# Side-chain swaps in a minibinder for a release factor 3 domain protein

The target is peptide chain release factor 3 C-terminal domain-containing protein.

Target sequence: MPSFSPELFAYLKSTDPSQYKNFKKGVSELQEEGAVQILQSLDESKRDPILAAVGQLQFEVVQYRLQEEYGVETRLEPLGFSLARWVVEGWDALEKAGRLFNTVVVKDRWDAPVLLFKNQWNLEQVAGDCPDLKLSAIAIPPSL

Starting binder: DEEFERELAKFKSPNMRVIMRAYYDLLELLAEKVGDNALIEKYGKRAIEAAEKYAPPPLRGRFVKYLREFVEKLKRQ

Predicted complex (target, then binder):
Amino acid sequence: MPSFSPELFAYLKSTDPSQYKNFKKGVSELQEEGAVQILQSLDESKRDPILAAVGQLQFEVVQYRLQEEYGVETRLEPLGFSLARWVVEGWDALEKAGRLFNTVVVKDRWDAPVLLFKNQWNLEQVAGDCPDLKLSAIAIPPSL
Amino acid sequence: DEEFERELAKFKSPNMRVIMRAYYDLLELLAEKVGDNALIEKYGKRAIEAAEKYAPPPLRGRFVKYLREFVEKLKRQ
């Protein structure tokens, strides 16, 4: 069960398209172990997973493990965000809140909505503009 | 390792638990798959520095000692 609040974000890209199957397998398995969280852009043209981590070392560990355990060389494309918040009540609540300025909406492994913020000021502005929008600093796994 | 997980569970910060687990996993990988003592020493030192800075004070001494012994054990493999 993921239990950390990420502060660093980057697209993870395989440098060799022929390794895509191993890349996907490795990313999925590392996520299941809790080594990193994976987010996905809502833009279908951006299929690369977004790594979400609390420190640069998590990115280094993921890249080392993909290389050594799965034979996949990767590179990172950093994103300019420093905070993530899960929308507790899901897509309907997010739609009801309307336009949220200076935020990016992505989804987690359970297709739940996640908001990315540039900084704490940005988060506080959105929270003030939408006081009824419940946000969580950590992922909310679906009930079984 | 069960001792590592038991001590790590005492960290109150989920983010710090994740970071320390990342160091542990990297050190183990370096010892098992790469076998490069210089890299084990490099990242071992960084793991110890992180523990000295971020481990809760009541457990810091024991956790740092554990990591030092763990790093030396890995280098002897």

All structures are predicted, and effects on binding are computed from them rather than measured.

## The end of binder helix 2

Round 1 changes binder leucine 29 to tyrosine and lysine 73 to arginine, which is predicted to strengthen binding. Leu29, in helix 2, rests against target Tyr64 and Arg65. Tyr29 keeps that packing and reaches Glu69, adding a hydrogen bond. Binder Leu30 and Val34 also settle against Tyr64, while Leu26 leaves it and Val18 leaves target Gln58. Position 73 has no lasting target contact either way, so tyrosine is the likelier cause, though it is not tested alone. This variant becomes the parent.

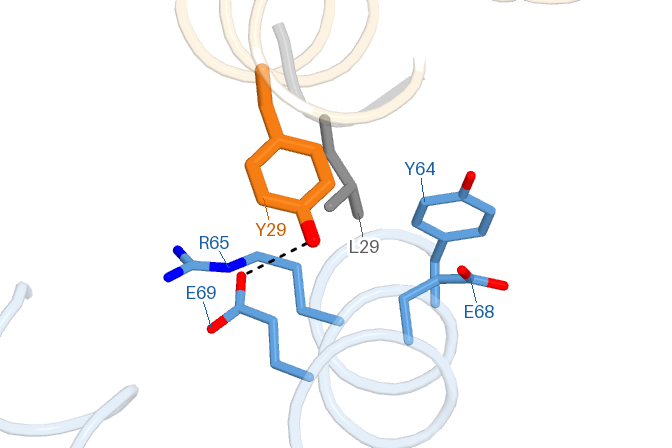
Leucine 29 to tyrosine near target Tyr64, Arg65, Glu68 and Glu69, with the old side chain gray, the new one orange and target residues blue. In every panel, a dashed line is a polar contact in that particular model; a bond that most other predictions lack is treated as absent in the text.

Round 2 combines lysine 10 to alanine, tyrosine 29 to leucine, tyrosine 43 to phenylalanine and valine 71 to isoleucine: a large loss in predicted affinity. No reliable complex emerges. Binder Tyr29 and Tyr43 lose the hydroxyls suited to hydrogen bonding with target Glu69 and Glu60, a plausible cause since positions 10 and 71 have no regular target contact. The parent stays.

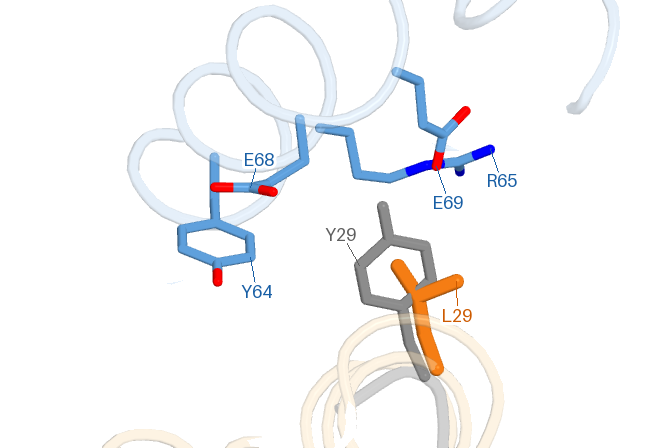
Tyrosine 29 to leucine beside target Tyr64, Arg65, Glu68 and Glu69.

## The target's Val54 loop and binder helix 4

In round 3, isoleucine 19 to glutamine is predicted to be unfavorable for binding. Binder Ile19, in helix 2, covers Val54 and Gly55 in a target loop, and the variant's placement is uncertain. A polar amide probably suits this nonpolar spot poorly, and Ile19 is retained.

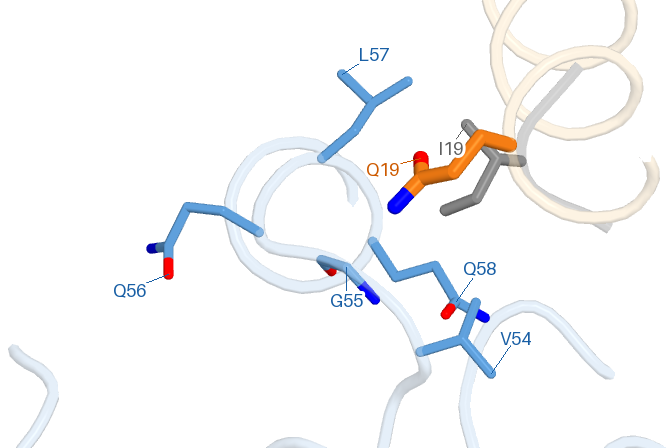
Isoleucine 19 to glutamine beside target Val54, Gly55, Gln56, Leu57 and Gln58.

For this binder, round 4's valine 64 to isoleucine is about binding-neutral in the model. Neither side chain at this helix 4 position stays in touch with the target, so an extra methylene has little to offer. The swap is not kept.

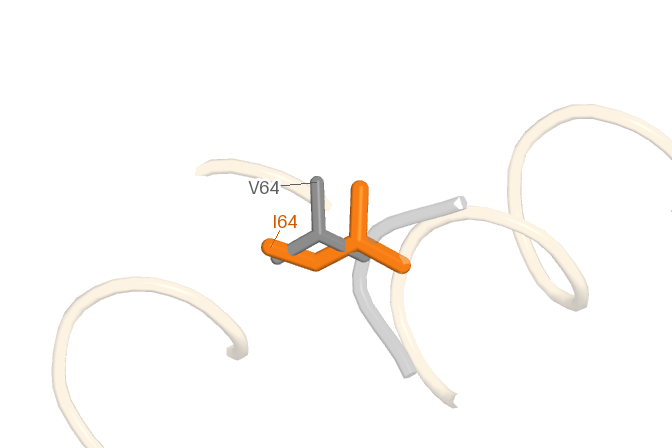
Binder valine 64 to isoleucine, with no target residue near enough to draw.

## Binder helices 2 and 3

Round 5 changes tyrosine 23 to histidine, valine 34 to alanine, leucine 39 to glutamine and arginine 46 to isoleucine, and is expected to weaken binding greatly. In the parent, Tyr23 lies against target Leu57, Val34 and Leu39 meet Tyr64, and Arg46 forms a salt bridge with Glu60. The variant cannot be placed reliably and is discarded. It gives up both nonpolar surface and a charge pair, and their shares cannot be separated.

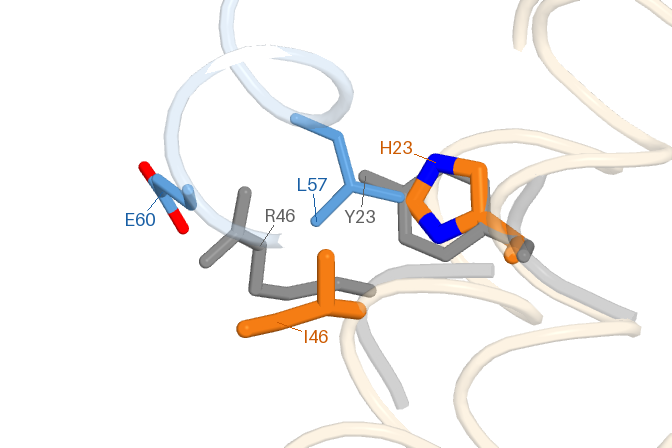
Tyrosine 23 to histidine and arginine 46 to isoleucine, with target Leu57 and Glu60.

Round 6 joins isoleucine 19 to glutamine, tyrosine 29 to leucine, arginine 46 to glutamate and proline 58 to lysine: a steep drop in computed affinity. The binding geometry is unresolved. Gln19 already fares poorly alone, Leu29 cannot hydrogen bond to target Glu69, and Glu46 would face target Glu60 with a like charge. Binder Pro58 has no persistent target contact. The parent is unchanged.

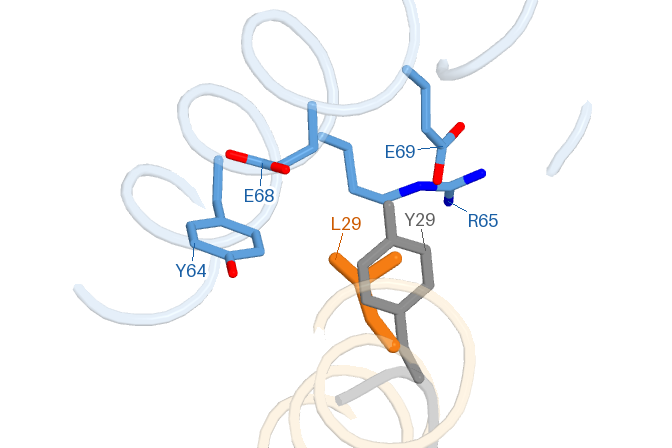
Tyrosine 29 to leucine, shown with target Tyr64, Arg65, Glu68 and Glu69.

In round 7, leucine 39 to alanine is modelled as favorable for binding. Binder Leu39, in helix 3, touches target Tyr64, whereas Ala39 falls short. Binder Val34 shifts from Tyr64 to Glu68, and Asn15 loses its hydrogen bond to the backbone of target Ser5. These contacts do not readily explain the gain, although a smaller side chain may let the helices seat more comfortably. Ala39 is carried forward.

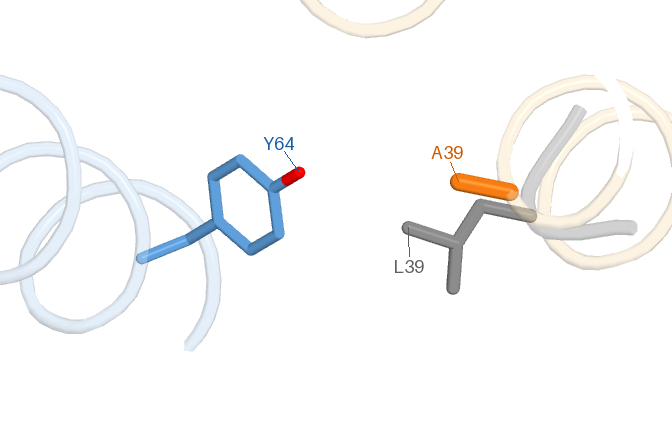
Leucine 39 to alanine beside target Tyr64.

For this binder, round 8's alanine 38 to proline and alanine 50 to tyrosine are predicted to help binding. Neither helix 3 position engages the target consistently, before or after, so contacts offer no explanation. Proline is often tolerated in a helix's first turn, and an effect on the binder's own fold is possible. Both swaps enter the parent.

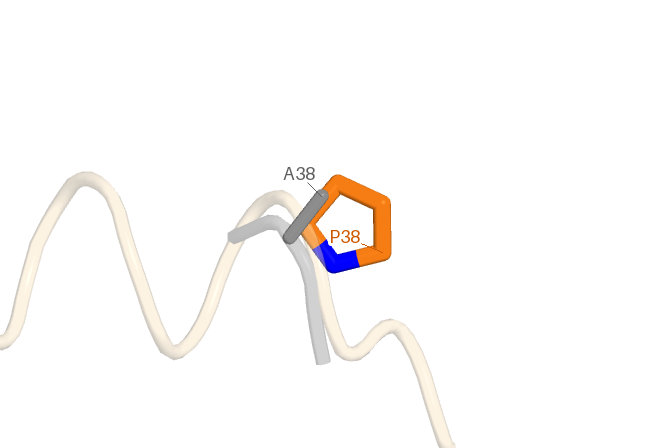
Alanine 38 to proline, with no target residue within drawing range.

## The edge near target Glu68 and Glu69

Round 9 changes tyrosine 29 to leucine and valine 34 to isoleucine, which is predicted to weaken binding sharply. The model finds no dependable arrangement. Leucine gives up the hydrogen bond to target Glu69, while isoleucine adds bulk where Val34 meets Glu68. The starting binder docks with Leu29, so that reversal may not be the whole explanation. Both swaps are dropped.

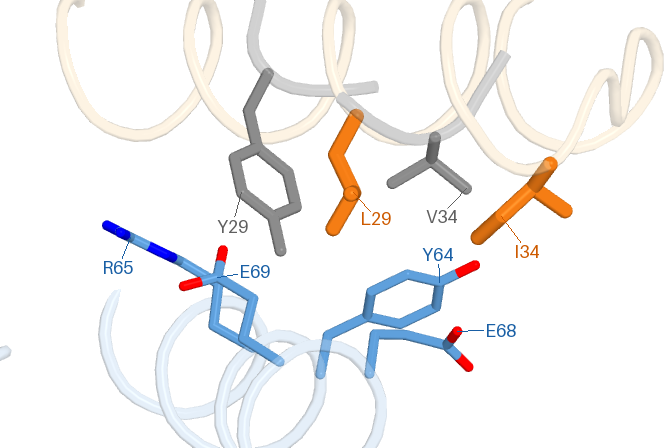
Tyrosine 29 to leucine and valine 34 to isoleucine, with target Tyr64, Arg65, Glu68 and Glu69.

Round 10 brings leucine 26 to tyrosine, tyrosine 29 to histidine, valine 34 to tryptophan and arginine 46 to methionine: a major loss in modelled affinity. Binder Leu26 contacts target Val61 in the parent, but the variant's contacts cannot be established. Histidine has less reach toward Glu69, tryptophan may crowd Glu68, and methionine cannot form a salt bridge with Glu60. No single swap can be blamed, and none is kept.

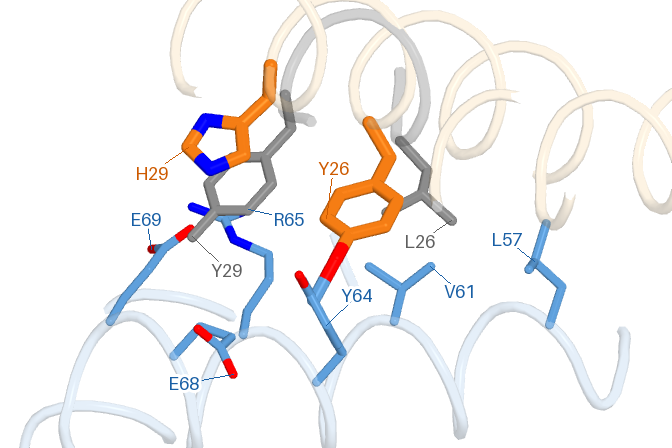
Tyrosine 29 to histidine and leucine 26 to tyrosine, with target Leu57, Val61, Tyr64, Arg65, Glu68 and Glu69.

In round 11, aspartate 36 to lysine is computed to be unfavorable for binding. Binder Asp36, in the loop between helices 2 and 3, only grazes target Tyr64. Lys36 finds no lasting partner, and Val34 loses contact with target Glu68. The charge reversal may disturb how the loop positions its neighbors. Asp36 stays.

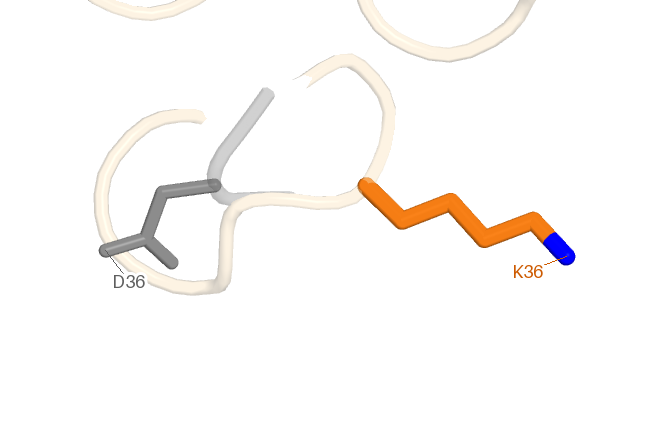
Aspartate 36 to lysine, with the old binder laid onto the new pose and no target residue close enough to draw.

## The target helix from Leu57 to Tyr64

For this binder, round 12's leucine 26 to tyrosine, asparagine 37 to lysine, glutamate 52 to arginine and lysine 65 to glutamate are expected to help binding. Leu26, in helix 2, meets only target Val61, while the Tyr26 ring spans Val61 and Tyr64. The other positions make no sustained target contact. Broader packing is the likeliest reason, though the charge changes may contribute, and it suggests that Tyr26 is not itself the problem in round 10. All four swaps join the parent.

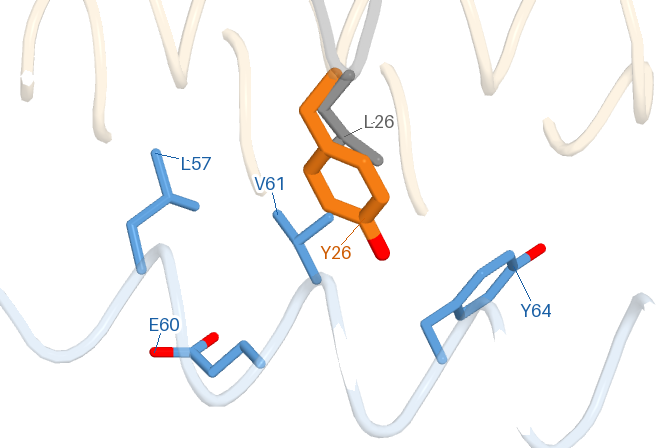
Leucine 26 to tyrosine beside target Leu57, Glu60, Val61 and Tyr64.

Round 13 changes isoleucine 19 to valine, tyrosine 23 to isoleucine, tyrosine 26 to tryptophan and tyrosine 43 to tryptophan, and is predicted to weaken binding severely. No trustworthy complex results. The side chains against target Val54 and Leu57 at positions 19 and 23 shrink, while those at 26 and 43 grow, and the hydroxyl facing Glu60 disappears. Hydrophobic character alone seems insufficient without the matching shape. The parent stands.

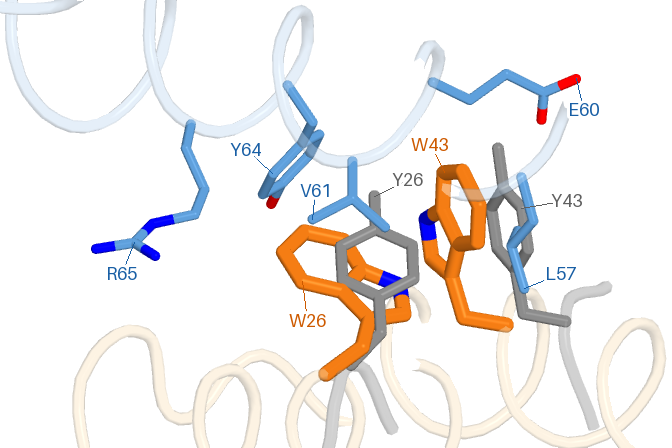
Tyrosine 26 to tryptophan and tyrosine 43 to tryptophan, with target Leu57, Glu60, Val61, Tyr64 and Arg65.

Round 14 pairs tyrosine 43 to leucine with arginine 46 to tyrosine: a large fall in predicted affinity. In the parent's helix 3, Tyr43 rests on target Leu57 and hydrogen bonds to Glu60, which also pairs with Arg46. The variant has no well-defined binding mode and is set aside. Removing both partners of Glu60 is the probable cause, and a tyrosine at 46 apparently cannot compensate.

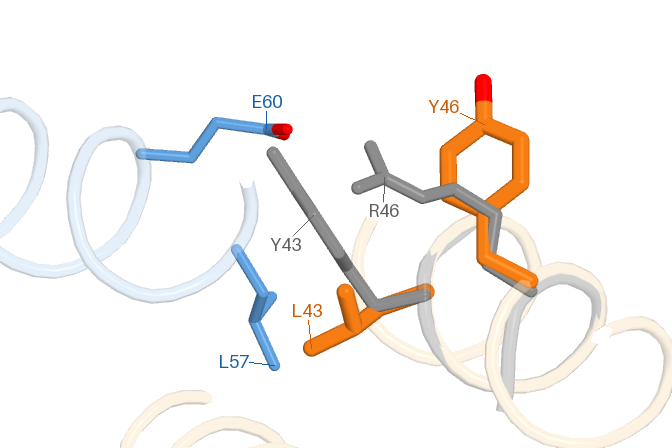
Arginine 46 to tyrosine and tyrosine 43 to leucine near target Leu57 and Glu60, with the variant laid onto the earlier design's pose.

In round 15, tyrosine 26 to phenylalanine is predicted to be favorable for binding. Both rings lie against target Val61 and Tyr64, so the contact partners do not explain the difference. The Tyr26 hydroxyl shows no hydrogen bond to the target, and removing it may avoid the cost of burying an unpaired polar group. Phe26 passes into the parent.

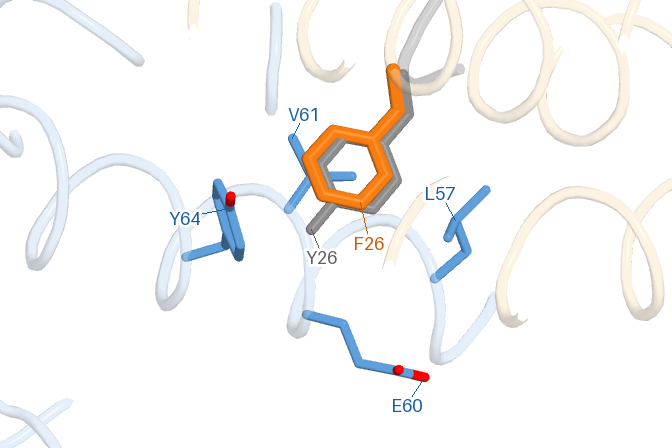
Tyrosine 26 to phenylalanine beside target Leu57, Glu60, Val61 and Tyr64.

For this binder, round 16's phenylalanine 26 to alanine and valine 34 to asparagine strongly hinder modelled binding. Docking becomes unreliable. Alanine probably leaves a gap over target Val61 and Tyr64, while asparagine makes the side chain against Glu68 polar. Either could contribute, and neither is retained.

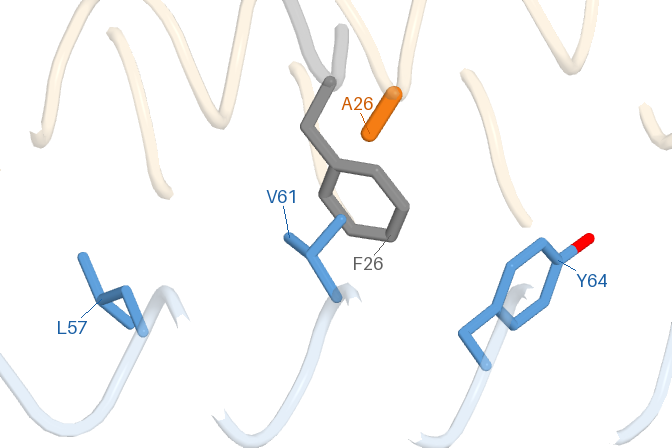
Phenylalanine 26 to alanine beside target Leu57, Val61 and Tyr64.

In round 17, tyrosine 23 to arginine is expected to weaken binding greatly. Binder Tyr23 covers target Leu57, and this swap alone leaves the complex without a credible pose. A flexible, charged side chain is probably a poor substitute for a ring against leucine. Tyr23 stays.

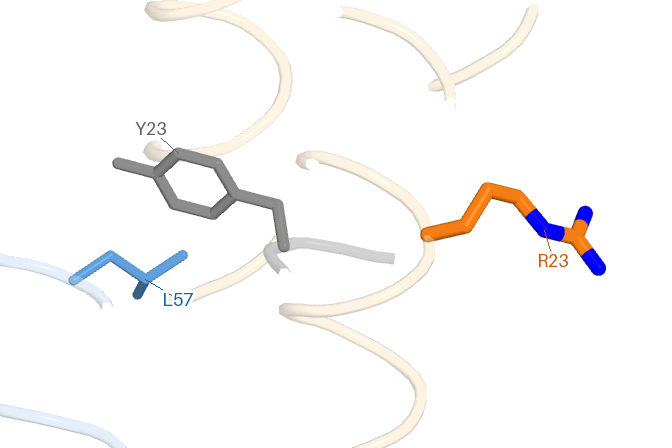
Tyrosine 23 to arginine near target Leu57, with the variant laid onto the earlier design's pose.

## The whole interface

The best design comes from round 15, with a confidently modelled interface and far better predicted binding than the start. It carries Phe26, Tyr29, Lys37, Pro38, Ala39, Tyr50, Arg52, Glu65 and Arg73.

Final binder: DEEFERELAKFKSPNMRVIMRAYYDFLEYLAEKVGDKPAIEKYGKRAIEYARKYAPPPLRGRFVEYLREFVERLKRQ

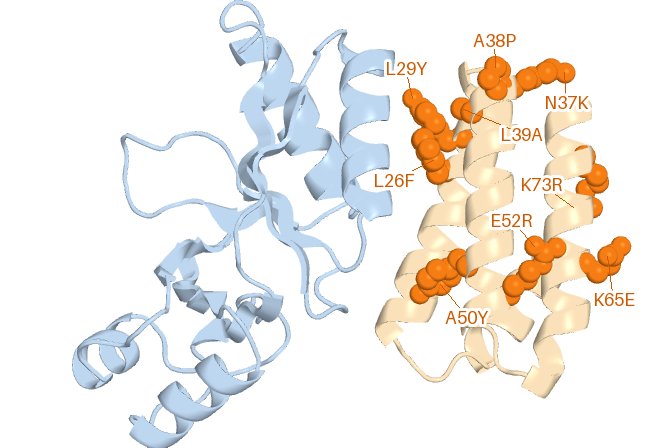
The final complex, with the target pale blue, the binder pale orange and side chains that differ from the start as orange spheres.

The predictions favor nonpolar cover along the target's Val54 loop and adjoining helix: binder Ile19 on Val54, Tyr23 on Leu57, and Phe26 across Val61 and Tyr64. Binder Val18 adds packing on Phe4 and Val54, and Leu30 on Tyr64, though neither is varied.

They also favor polar partners for the target's glutamates: Tyr29 for Glu69, Tyr43 with Arg46 for Glu60, and the unvaried Asn15 for Glu7. At the edge, the preferred residues are a small Ala39, a compact Val34 against Glu68, and Asp36, which hydrogen bonds to target Tyr64 in the final model.

The clearest things to avoid, each tested singly, are glutamine at 19, arginine at 23, lysine at 36, the bulk of leucine at 39 and a ring hydroxyl at 26. Replacing Tyr29, Val34, Tyr43 or Arg46 is also disfavored in the predictions, though that evidence comes only from combined swaps.